The binder covers a largely helical surface of anaphase-promoting complex subunit 2 from flowering plants, where aromatic and methionine side chains lie among polar and charged ones. It is a 93-residue minibinder that meets this surface mainly with its strands. All structures and binding changes here are a computational model's predictions, not observations.

Target: MIDSSKTSVYGGSCEELLVGDEEGERCVASIEDQIRIEMTIYEKFIMGMLTNFGSMALDRIHNTLKMFCVADPTYDKSLQQLQSFLSGLVSEEKLELRDGMYFLKK

Starting binder: HLYKVEGSGYKVKVYSIIKLSDDLIRIRMDVIDEDGYTIHVTNKFMFDPQNDAWLGASKVKDKNGILKFLFIKIEGLDSDEPIFRLQFNEINN

The two are predicted to dock like this:
Amino acid sequence: MIDSSKTSVYGGSCEELLVGDEEGERCVASIEDQIRIEMTIYEKFIMGMLTNFGSMALDRIHNTLKMFCVADPTYDKSLQQLQSFLSGLVSEEKLELRDGMYFLKK
Amino acid sequence: HLYKVEGSGYKVKVYSIIKLSDDLIRIRMDVIDEDGYTIHVTNKFMFDPQNDAWLGASKVKDKNGILKFLFIKIEGLDSDEPIFRLQFNEINN
């Protein structure tokens, strides 16, 4: 197991450890995977809301997420975090932003 | 009260509507498919003045046990003939 041997290079400590490449990667990947899964859930919710509402401003998307995404995961993002996320969706051509309103891009 | 869902074979049975604020209500309802499979929904609905409609969203399980978002849009809730629209979106993938 290459991870175990690299753990000693890694600082020689089991708490970093938790191991090696694979366990460390799993911890990091698990955290990143959890974040990606969480954001995918928010993305799908936002897409569904825009399908039904047609368009929504940033504040309204934020309030709708706060109202409806209350468990698994609980929505705890700031308005700025949401804006950054939506900007990413616009860059991916999943959304359009026009006159302060977000639209679903087909 | 039993309502047809526009554009589908679903029906909605409303048991209660409680006003929480001018733009927020809570509705207890059943969403019933053509085979009688029933999804129990108790959820907040928010008024959207741009579309003159109430919108609610819930996480539900379909008859195969698959988790989905169920979006419910209601136009004319205070009228003689409210219009209900439903949309199911998959949550995973």
């Amino acid at each position: 197991m290459i991870d175990s041997s690299k753990t000693s290079v890694y600082g020689g400590s089991c708490e970093e450890l938790l191991v090696g490449d694979e366990e460390g990667e799993r911890c990091v990947a698990s955290i990143e995977d959890q974040i990606r899964i969480e954001m995918t859930i928010y993305e799908k919710f936002i897409m569904g809301m825009l399908t039904n509402f047609g368009s929504m401003a940033l504040d309204r998307i934020h309030n709708t997420l706060k109202m409806f995404c209350v468990a698994d995961p609980t929505y705890d993002k700031s308005l700025q975090q949401l804006q950054s996320f939506l900007s990413g969706l616009v860059s991916e051509e999943k959304l359009e932003l026009r006159d302060g309103m977000y639209f679903l891009k087909k | 009260h039993l309502y047809k869902v526009e554009g589908s074979g679903y029906k909605v049975k409303v048991y209660s509507i409680i006003k929480l604020s001018d733009d927020l209500i809570r509705i207890r309802m059943d969403v019933i498919d053509e085979d009688g499979y029933t999804i129990h929904v108790t959820n907040k609905f928010m008024f959207d003045p741009q579309n003159d409609a109430w919108l609610g969203a819930s996480k539900v399980k379909d008859k195969n046990g698959i988790l989905k978002f169920l979006f419910i849009k209601i136009e004319g809730l205070d009228s003689d003939e409210p219009i209900f629209r439903l949309q199911f979106n998959e949550i995973n993938n």

Every mutation is in the binder, and each mutant is built from and compared with the current lead, initially the starting design.

Q: Do His1 to Gln and Phe69 to Trp leave the binder's affinity intact?

A: No, predicted affinity actually increases, and this mutant becomes the current lead. Position 1 makes no lasting target contact. On strand 6, Phe69 lay against the target's Ile41, Lys44 and Phe45, whereas Trp keeps Phe45 and reaches Cys69 instead. The binder's Met46 gains target Phe68, while its Ile91 leaves target Ile41. The larger ring may suit this hydrophobic patch, though neither mutation is tested alone.

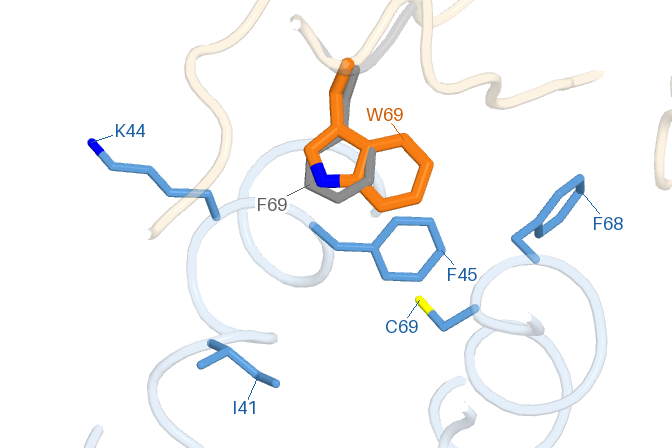
Phe69 to Trp near target Ile41, Lys44, Phe45, Phe68 and Cys69, with the old side chain gray, the new one orange and target residues blue. Here and below, any dashes link polar atoms that lie close in one sampled model; the description keeps to bonds found in a majority of the models.

Q: What does Gln87 to Leu do to affinity for the target?

A: It lowers it, the model predicts. On strand 7, Gln87 touches target Thr51 and hydrogen bonds to target Asn52. Leu keeps only Thr51, so it may be giving up a polar partner for nothing in return.

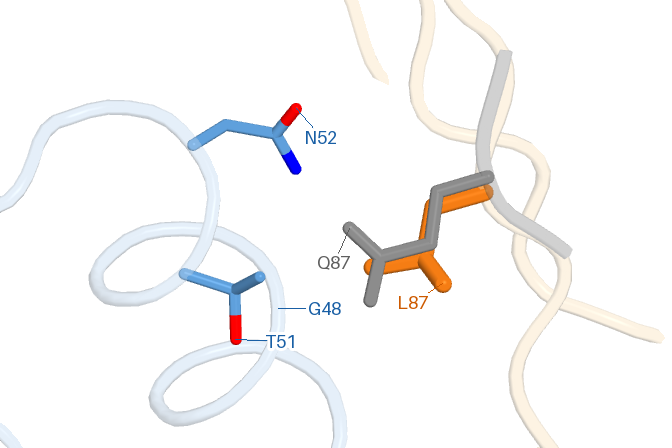
Gln87 to Leu beside target Gly48, Thr51 and Asn52.

Q: Consider Met46 to Gln with Lys73 to Leu. Do they raise, lower, or preserve binding?

A: They lower predicted binding sharply, leaving no reliable placement for the binder. Met46, on strand 4, rested against the target's Thr64, Met67 and Phe68, a greasy setting for an amide. Lys73, on strand 6, hydrogen bonded to the backbone of target Asn52, which a Leu side chain cannot do. Either could be responsible.

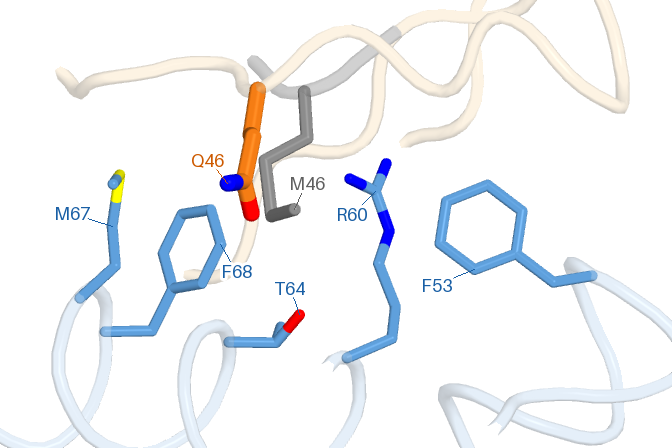
Met46 to Gln among target Phe53, Arg60, Thr64, Met67 and Phe68.

Q: Do Asp48 to Glu and Gln50 to Thr leave affinity intact?

A: No, computed affinity drops steeply, and the binding mode becomes uncertain. Asp48, on strand 4, lay against target Phe53, and the loop residue Gln50 only grazed target Phe53 and Ser55. These modest contacts do not explain so large a loss.

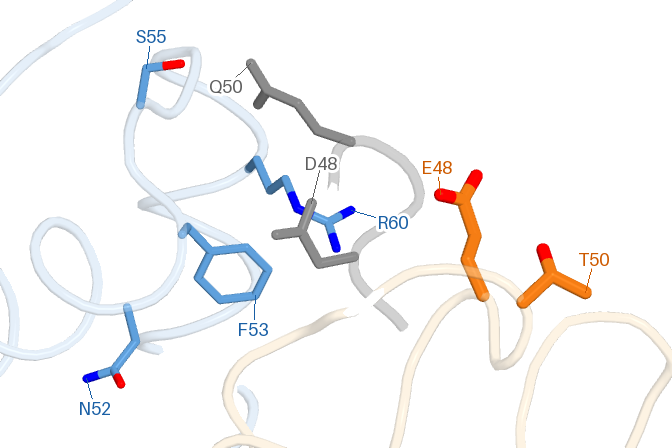
Asp48 to Glu and Gln50 to Thr, overlaid on the earlier pose, near target Asn52, Phe53, Ser55 and Arg60.

Q: What do Leu55 to Tyr and Gln87 to Thr do to affinity?

A: They lower the predicted affinity. Leu55, on strand 5, touched the target's Met49, Asn52 and Phe53, but Tyr keeps only Phe53. Thr87 still hydrogen bonds to target Asn52 but loses Thr51, and the binder's Met46 loses target Thr64. The ring may be too bulky, though the blame cannot be divided.

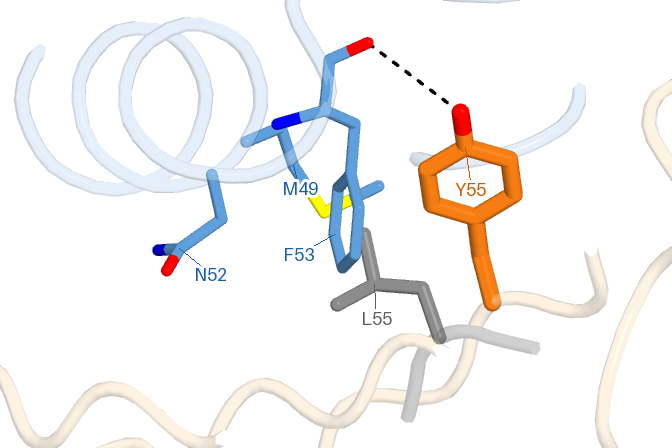
Leu55 to Tyr beside target Met49, Asn52 and Phe53.

Q: Consider Lys44 to Ile. Does it raise, lower, or preserve binding?

A: It lowers binding in the model. Both side chains touch target Met67 from strand 4, but the binder shifts. Its Phe71 and Gln87 gain contact around target Asn52, while its Met46, Asp48 and Leu55 lose target Phe68, Phe53 and Met49, respectively. Branched Ile perhaps fits less easily than flexible Lys.

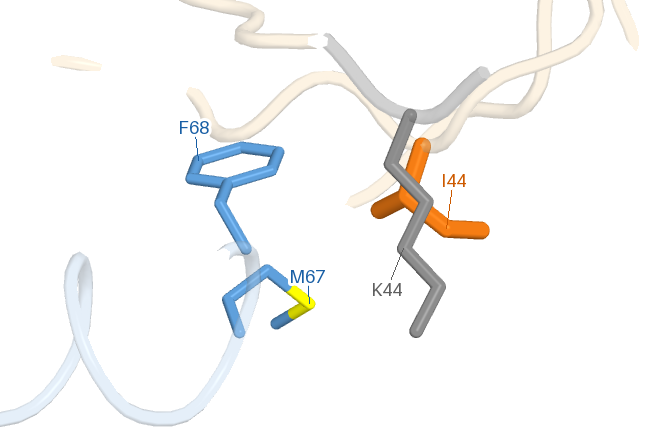
Lys44 to Ile beside target Met67 and Phe68.

Q: Does Gln87 to Pro leave affinity intact?

A: Yes, predicted affinity is about the same, and the current lead stays. Pro gives up target Thr51 and the hydrogen bond to target Asn52, which it merely brushes. As the binder shifts, its Phe71 gains target Asn52 and Phe53, while its Asp48 and Leu55 lose contacts. The hydrogen bond therefore seems dispensable, and its loss cannot fully explain the earlier Leu result.

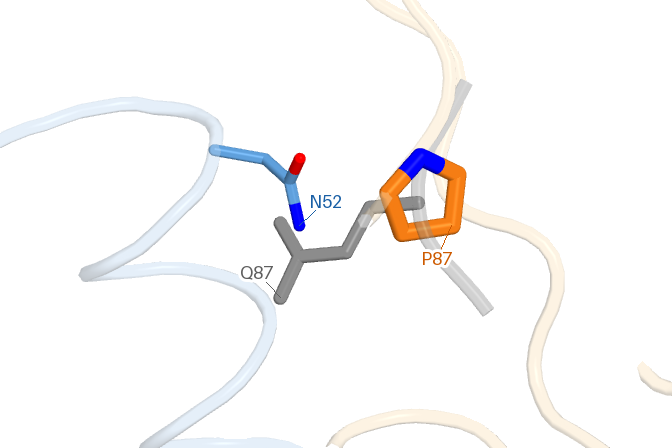
Gln87 to Pro near target Asn52, with the old binder overlaid on the new pose.

Q: What does Leu55 to Asp do to affinity?

A: It raises the computed affinity, making this mutant the current lead. Asp gives up the target's Met49 and Asn52, keeps Phe53 and forms a salt bridge with Arg60. The binder's Phe71 gains target Asn52 and Phe53, and its Met46 gains target Asn63, although its Asp48 leaves target Phe53 and its Lys73 loses the bond to target Asn52. A short polar side chain seems to suit a position so near an arginine.

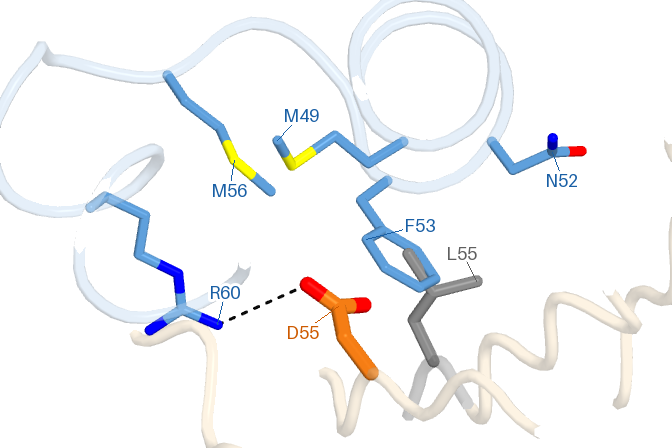
Leu55 to Asp among target Met49, Asn52, Phe53, Met56 and Arg60.

Q: Consider Lys73 to Arg with Gln87 to Leu. Do they raise, lower, or preserve binding?

A: They lower it, by the model's estimate. Like Lys in the current lead, Arg73 leans on target Phe53 and hydrogen bonds to its backbone. Leu87 adds the target's Gly48 and Thr51 to the Asn52 contact that Gln made, and the binder's Asp48 meets target Arg60. The added contacts leave the decline unexplained.

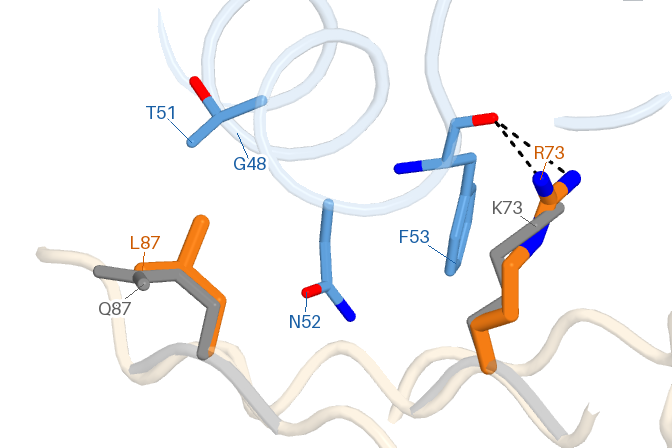
Gln87 to Leu and Lys73 to Arg near target Gly48, Thr51, Asn52 and Phe53, with the old binder overlaid on the new pose.

Q: Do Asn43 to Thr and Gln87 to Leu leave affinity intact?

A: No, predicted affinity increases, and both mutations pass into the current lead. Position 43, on strand 4, only skims target Phe68 as either residue. Leu87 again spreads over the target's Gly48, Thr51 and Asn52. The binder's Trp69 trades target Cys69 for Phe68, its Phe71 backbone bonds to target Asn52, and its Asn89 bonds to the backbone of target Lys44, while its Lys59 releases target Asp72. Since earlier Leu87 mutants fared worse, the gain may depend on Thr, a good strand former, or on the pairing.

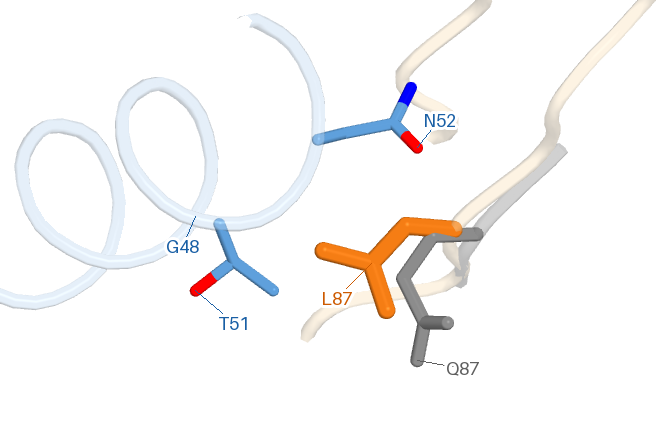
Gln87 to Leu against target Gly48, Thr51 and Asn52.

Q: What do Lys68 to Met and Lys73 to Arg do to affinity?

A: They leave predicted affinity roughly unchanged, and neither is kept. Binder position 68, on strand 6, has no stable target contact either way. Arg73 reproduces the hold of Lys on target Phe53, as suits another long, basic side chain. The binder's Met46 loses target Phe68 and its Asn89 loses target Lys44, at little apparent cost.

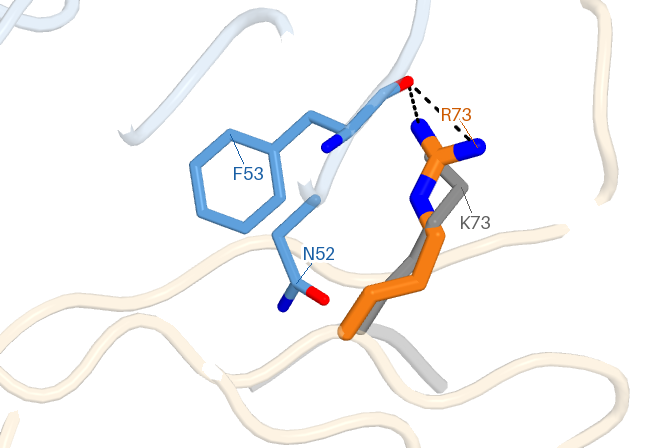
Lys73 to Arg beside target Asn52 and Phe53.

Q: Consider Phe47 to Gln with Gly56 to Tyr. Do they raise, lower, or preserve binding?

A: They greatly lower predicted binding, and the model finds no convincing complex. Phe47, on strand 4, bonded to target Arg60 through its backbone, which Gln could also do. Gly56, on strand 5, sat just within reach of target Phe53 and Phe68, where a Tyr ring may have no room. Crowding is plausible but untested on its own.

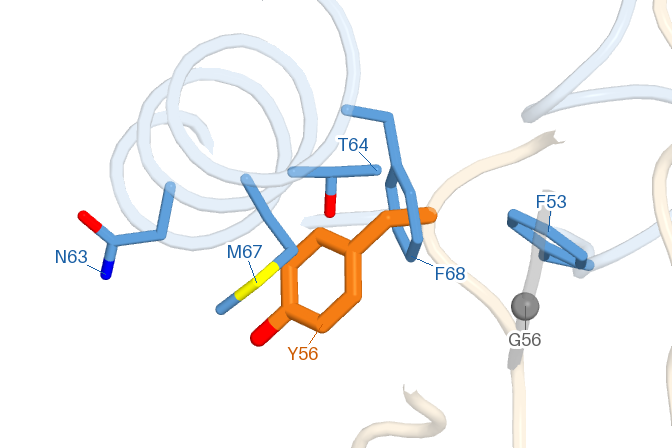
Gly56 to Tyr, overlaid on the earlier pose, among target Phe53, Asn63, Thr64, Met67 and Phe68.

Q: Do Phe47 to His and Asp55 to Asn leave affinity intact?

A: Yes, computed affinity is largely intact, and the current lead stands. His47 keeps the backbone bond to target Arg60, though the binder's Met46 loses its own. Asn55 still touches target Phe53 but cannot form the salt bridge. Small size and polarity may thus matter more than charge at position 55.

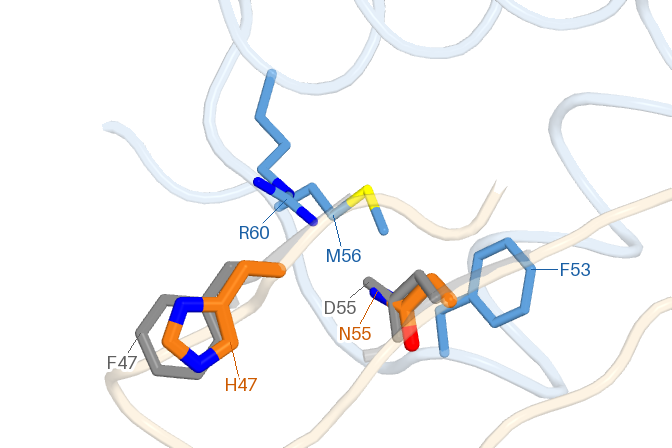
Asp55 to Asn and Phe47 to His near target Phe53, Met56 and Arg60.

Q: What do Trp69 to Phe and Lys73 to Thr do to affinity?

A: They lower predicted affinity substantially. Phe69 keeps the target's Phe45 but exchanges Phe68 for Ile41 and Val70. Shorter Thr73 leaves target Phe53 and hydrogen bonds to Asn52 instead. The binder's Met46 and Lys59 also lose target Asn63 and Ala71, respectively. Both mutations give up an aromatic partner, and either may be costly.

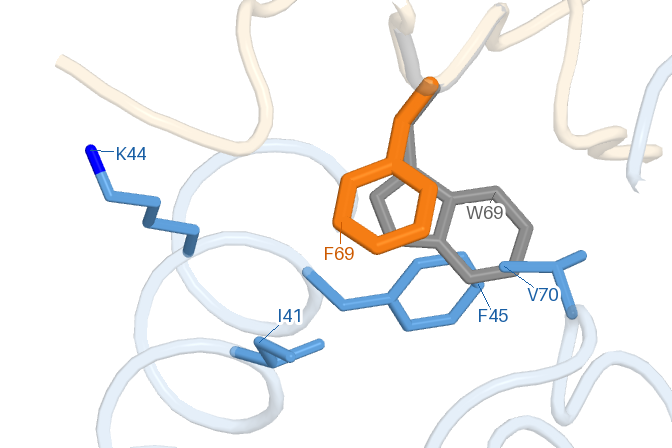
Trp69 to Phe near target Ile41, Lys44, Phe45 and Val70, with the old binder overlaid on the new pose.

Q: Consider Ile72 to Tyr with Leu87 to Gln. Do they raise, lower, or preserve binding?

A: They lower the modelled binding. Position 72, on strand 6, hardly reaches the target as either residue. Gln87 keeps the target's Asn52 but loses Gly48 and Thr51. The binder's Trp69 regains target Cys69, but its Met46 loses target Arg60 and Asn63, and its Phe71 loses the backbone bond to target Asn52. Leu87 may help in this setting, though Tyr72 could equally be at fault.

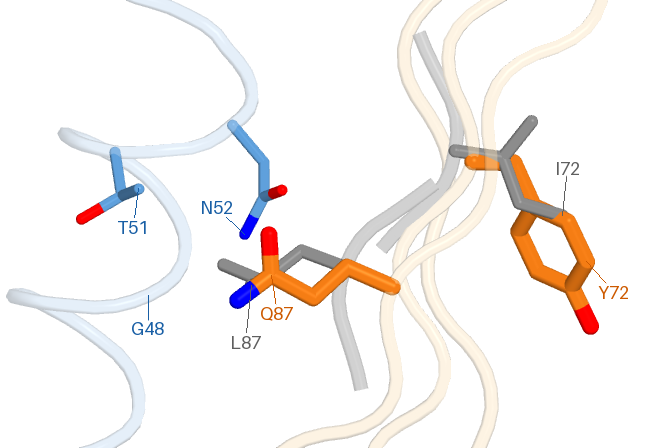
Leu87 to Gln and Ile72 to Tyr near target Gly48, Thr51 and Asn52.

Q: Do Met46 to Lys and Phe71 to Trp leave affinity intact?

A: No, predicted affinity falls heavily, with no dependable docking arrangement. Met46 nestled among the target's Asn63, Thr64, Met67 and Phe68, where Lys would probably bury a charge. Phe71, on strand 6, fitted against the target's Phe45, Gly48, Met49, Asn52 and Phe53, a hollow that Trp may overfill. Either could suffice.

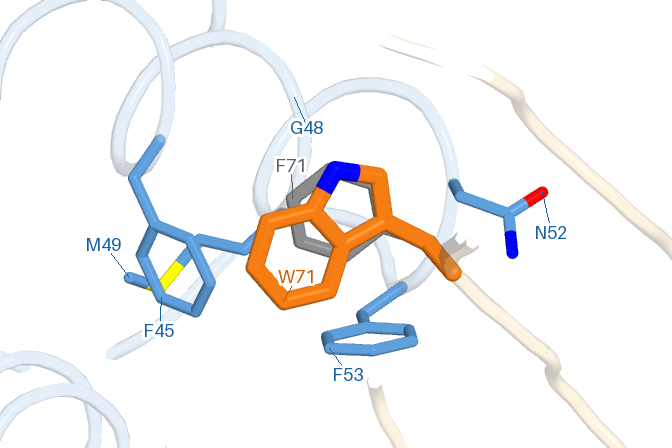
Phe71 to Trp, overlaid on the earlier pose, among target Phe45, Gly48, Met49, Asn52 and Phe53.

Q: What do Asp55 to Leu and Trp69 to Tyr do to affinity?

A: They lower computed affinity severely, and the binder's position becomes unclear. Leu55 undoes an earlier predicted gain and cannot pair with target Arg60. Tyr69 brings a smaller ring and a hydroxyl to where Trp met target Phe45 and Phe68. Both may contribute.

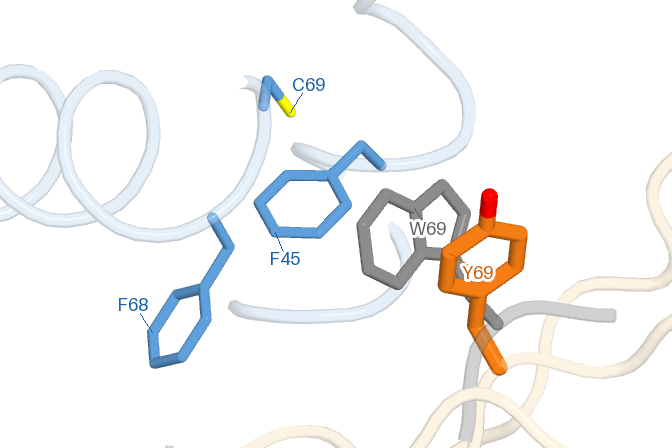
Trp69 to Tyr, overlaid on the earlier pose, near target Phe45, Phe68 and Cys69.

The best design overall carries His1 to Gln, Asn43 to Thr, Leu55 to Asp, Phe69 to Trp and Gln87 to Leu. It is predicted to bind far better than the start, with a confidently modelled interface.

Final binder: QLYKVEGSGYKVKVYSIIKLSDDLIRIRMDVIDEDGYTIHVTTKFMFDPQNDAWDGASKVKDKNGILKWLFIKIEGLDSDEPIFRLLFNEINN

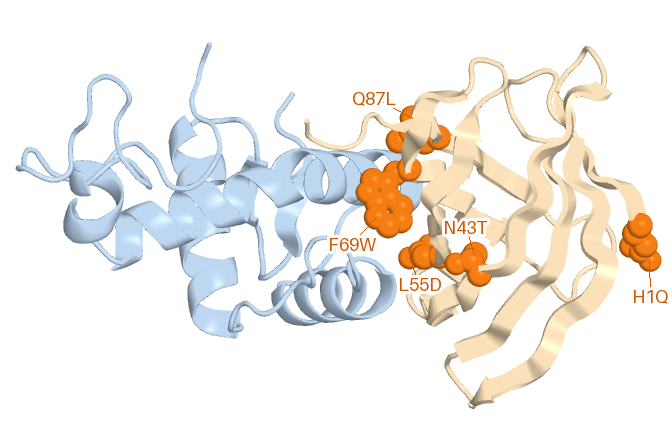
The final complex, with the target pale blue, the binder pale orange and side chains that differ from the start as orange spheres.

For this target, the predictions favor a hydrophobic center: binder Met46 against target Met67 and Phe68, binder Trp69 against target Phe45 and Phe68, and binder Phe71 over target Gly48 and Met49. Around it, they favor a small polar residue at binder position 55 near target Arg60, Lys or perhaps Arg at binder position 73 along target Phe53, and the binder's Lys44 rather than Ile beside target Met67. Binder Leu87 is favored only in the company of Thr43.

The predictions argue against polar or charged residues at binder position 46, extra bulk at 55, 56 or 71, smaller rings at 69, short side chains at 73, and Glu48 combined with Thr50. Most of these warnings come from paired mutations, so they identify suspects rather than proven causes.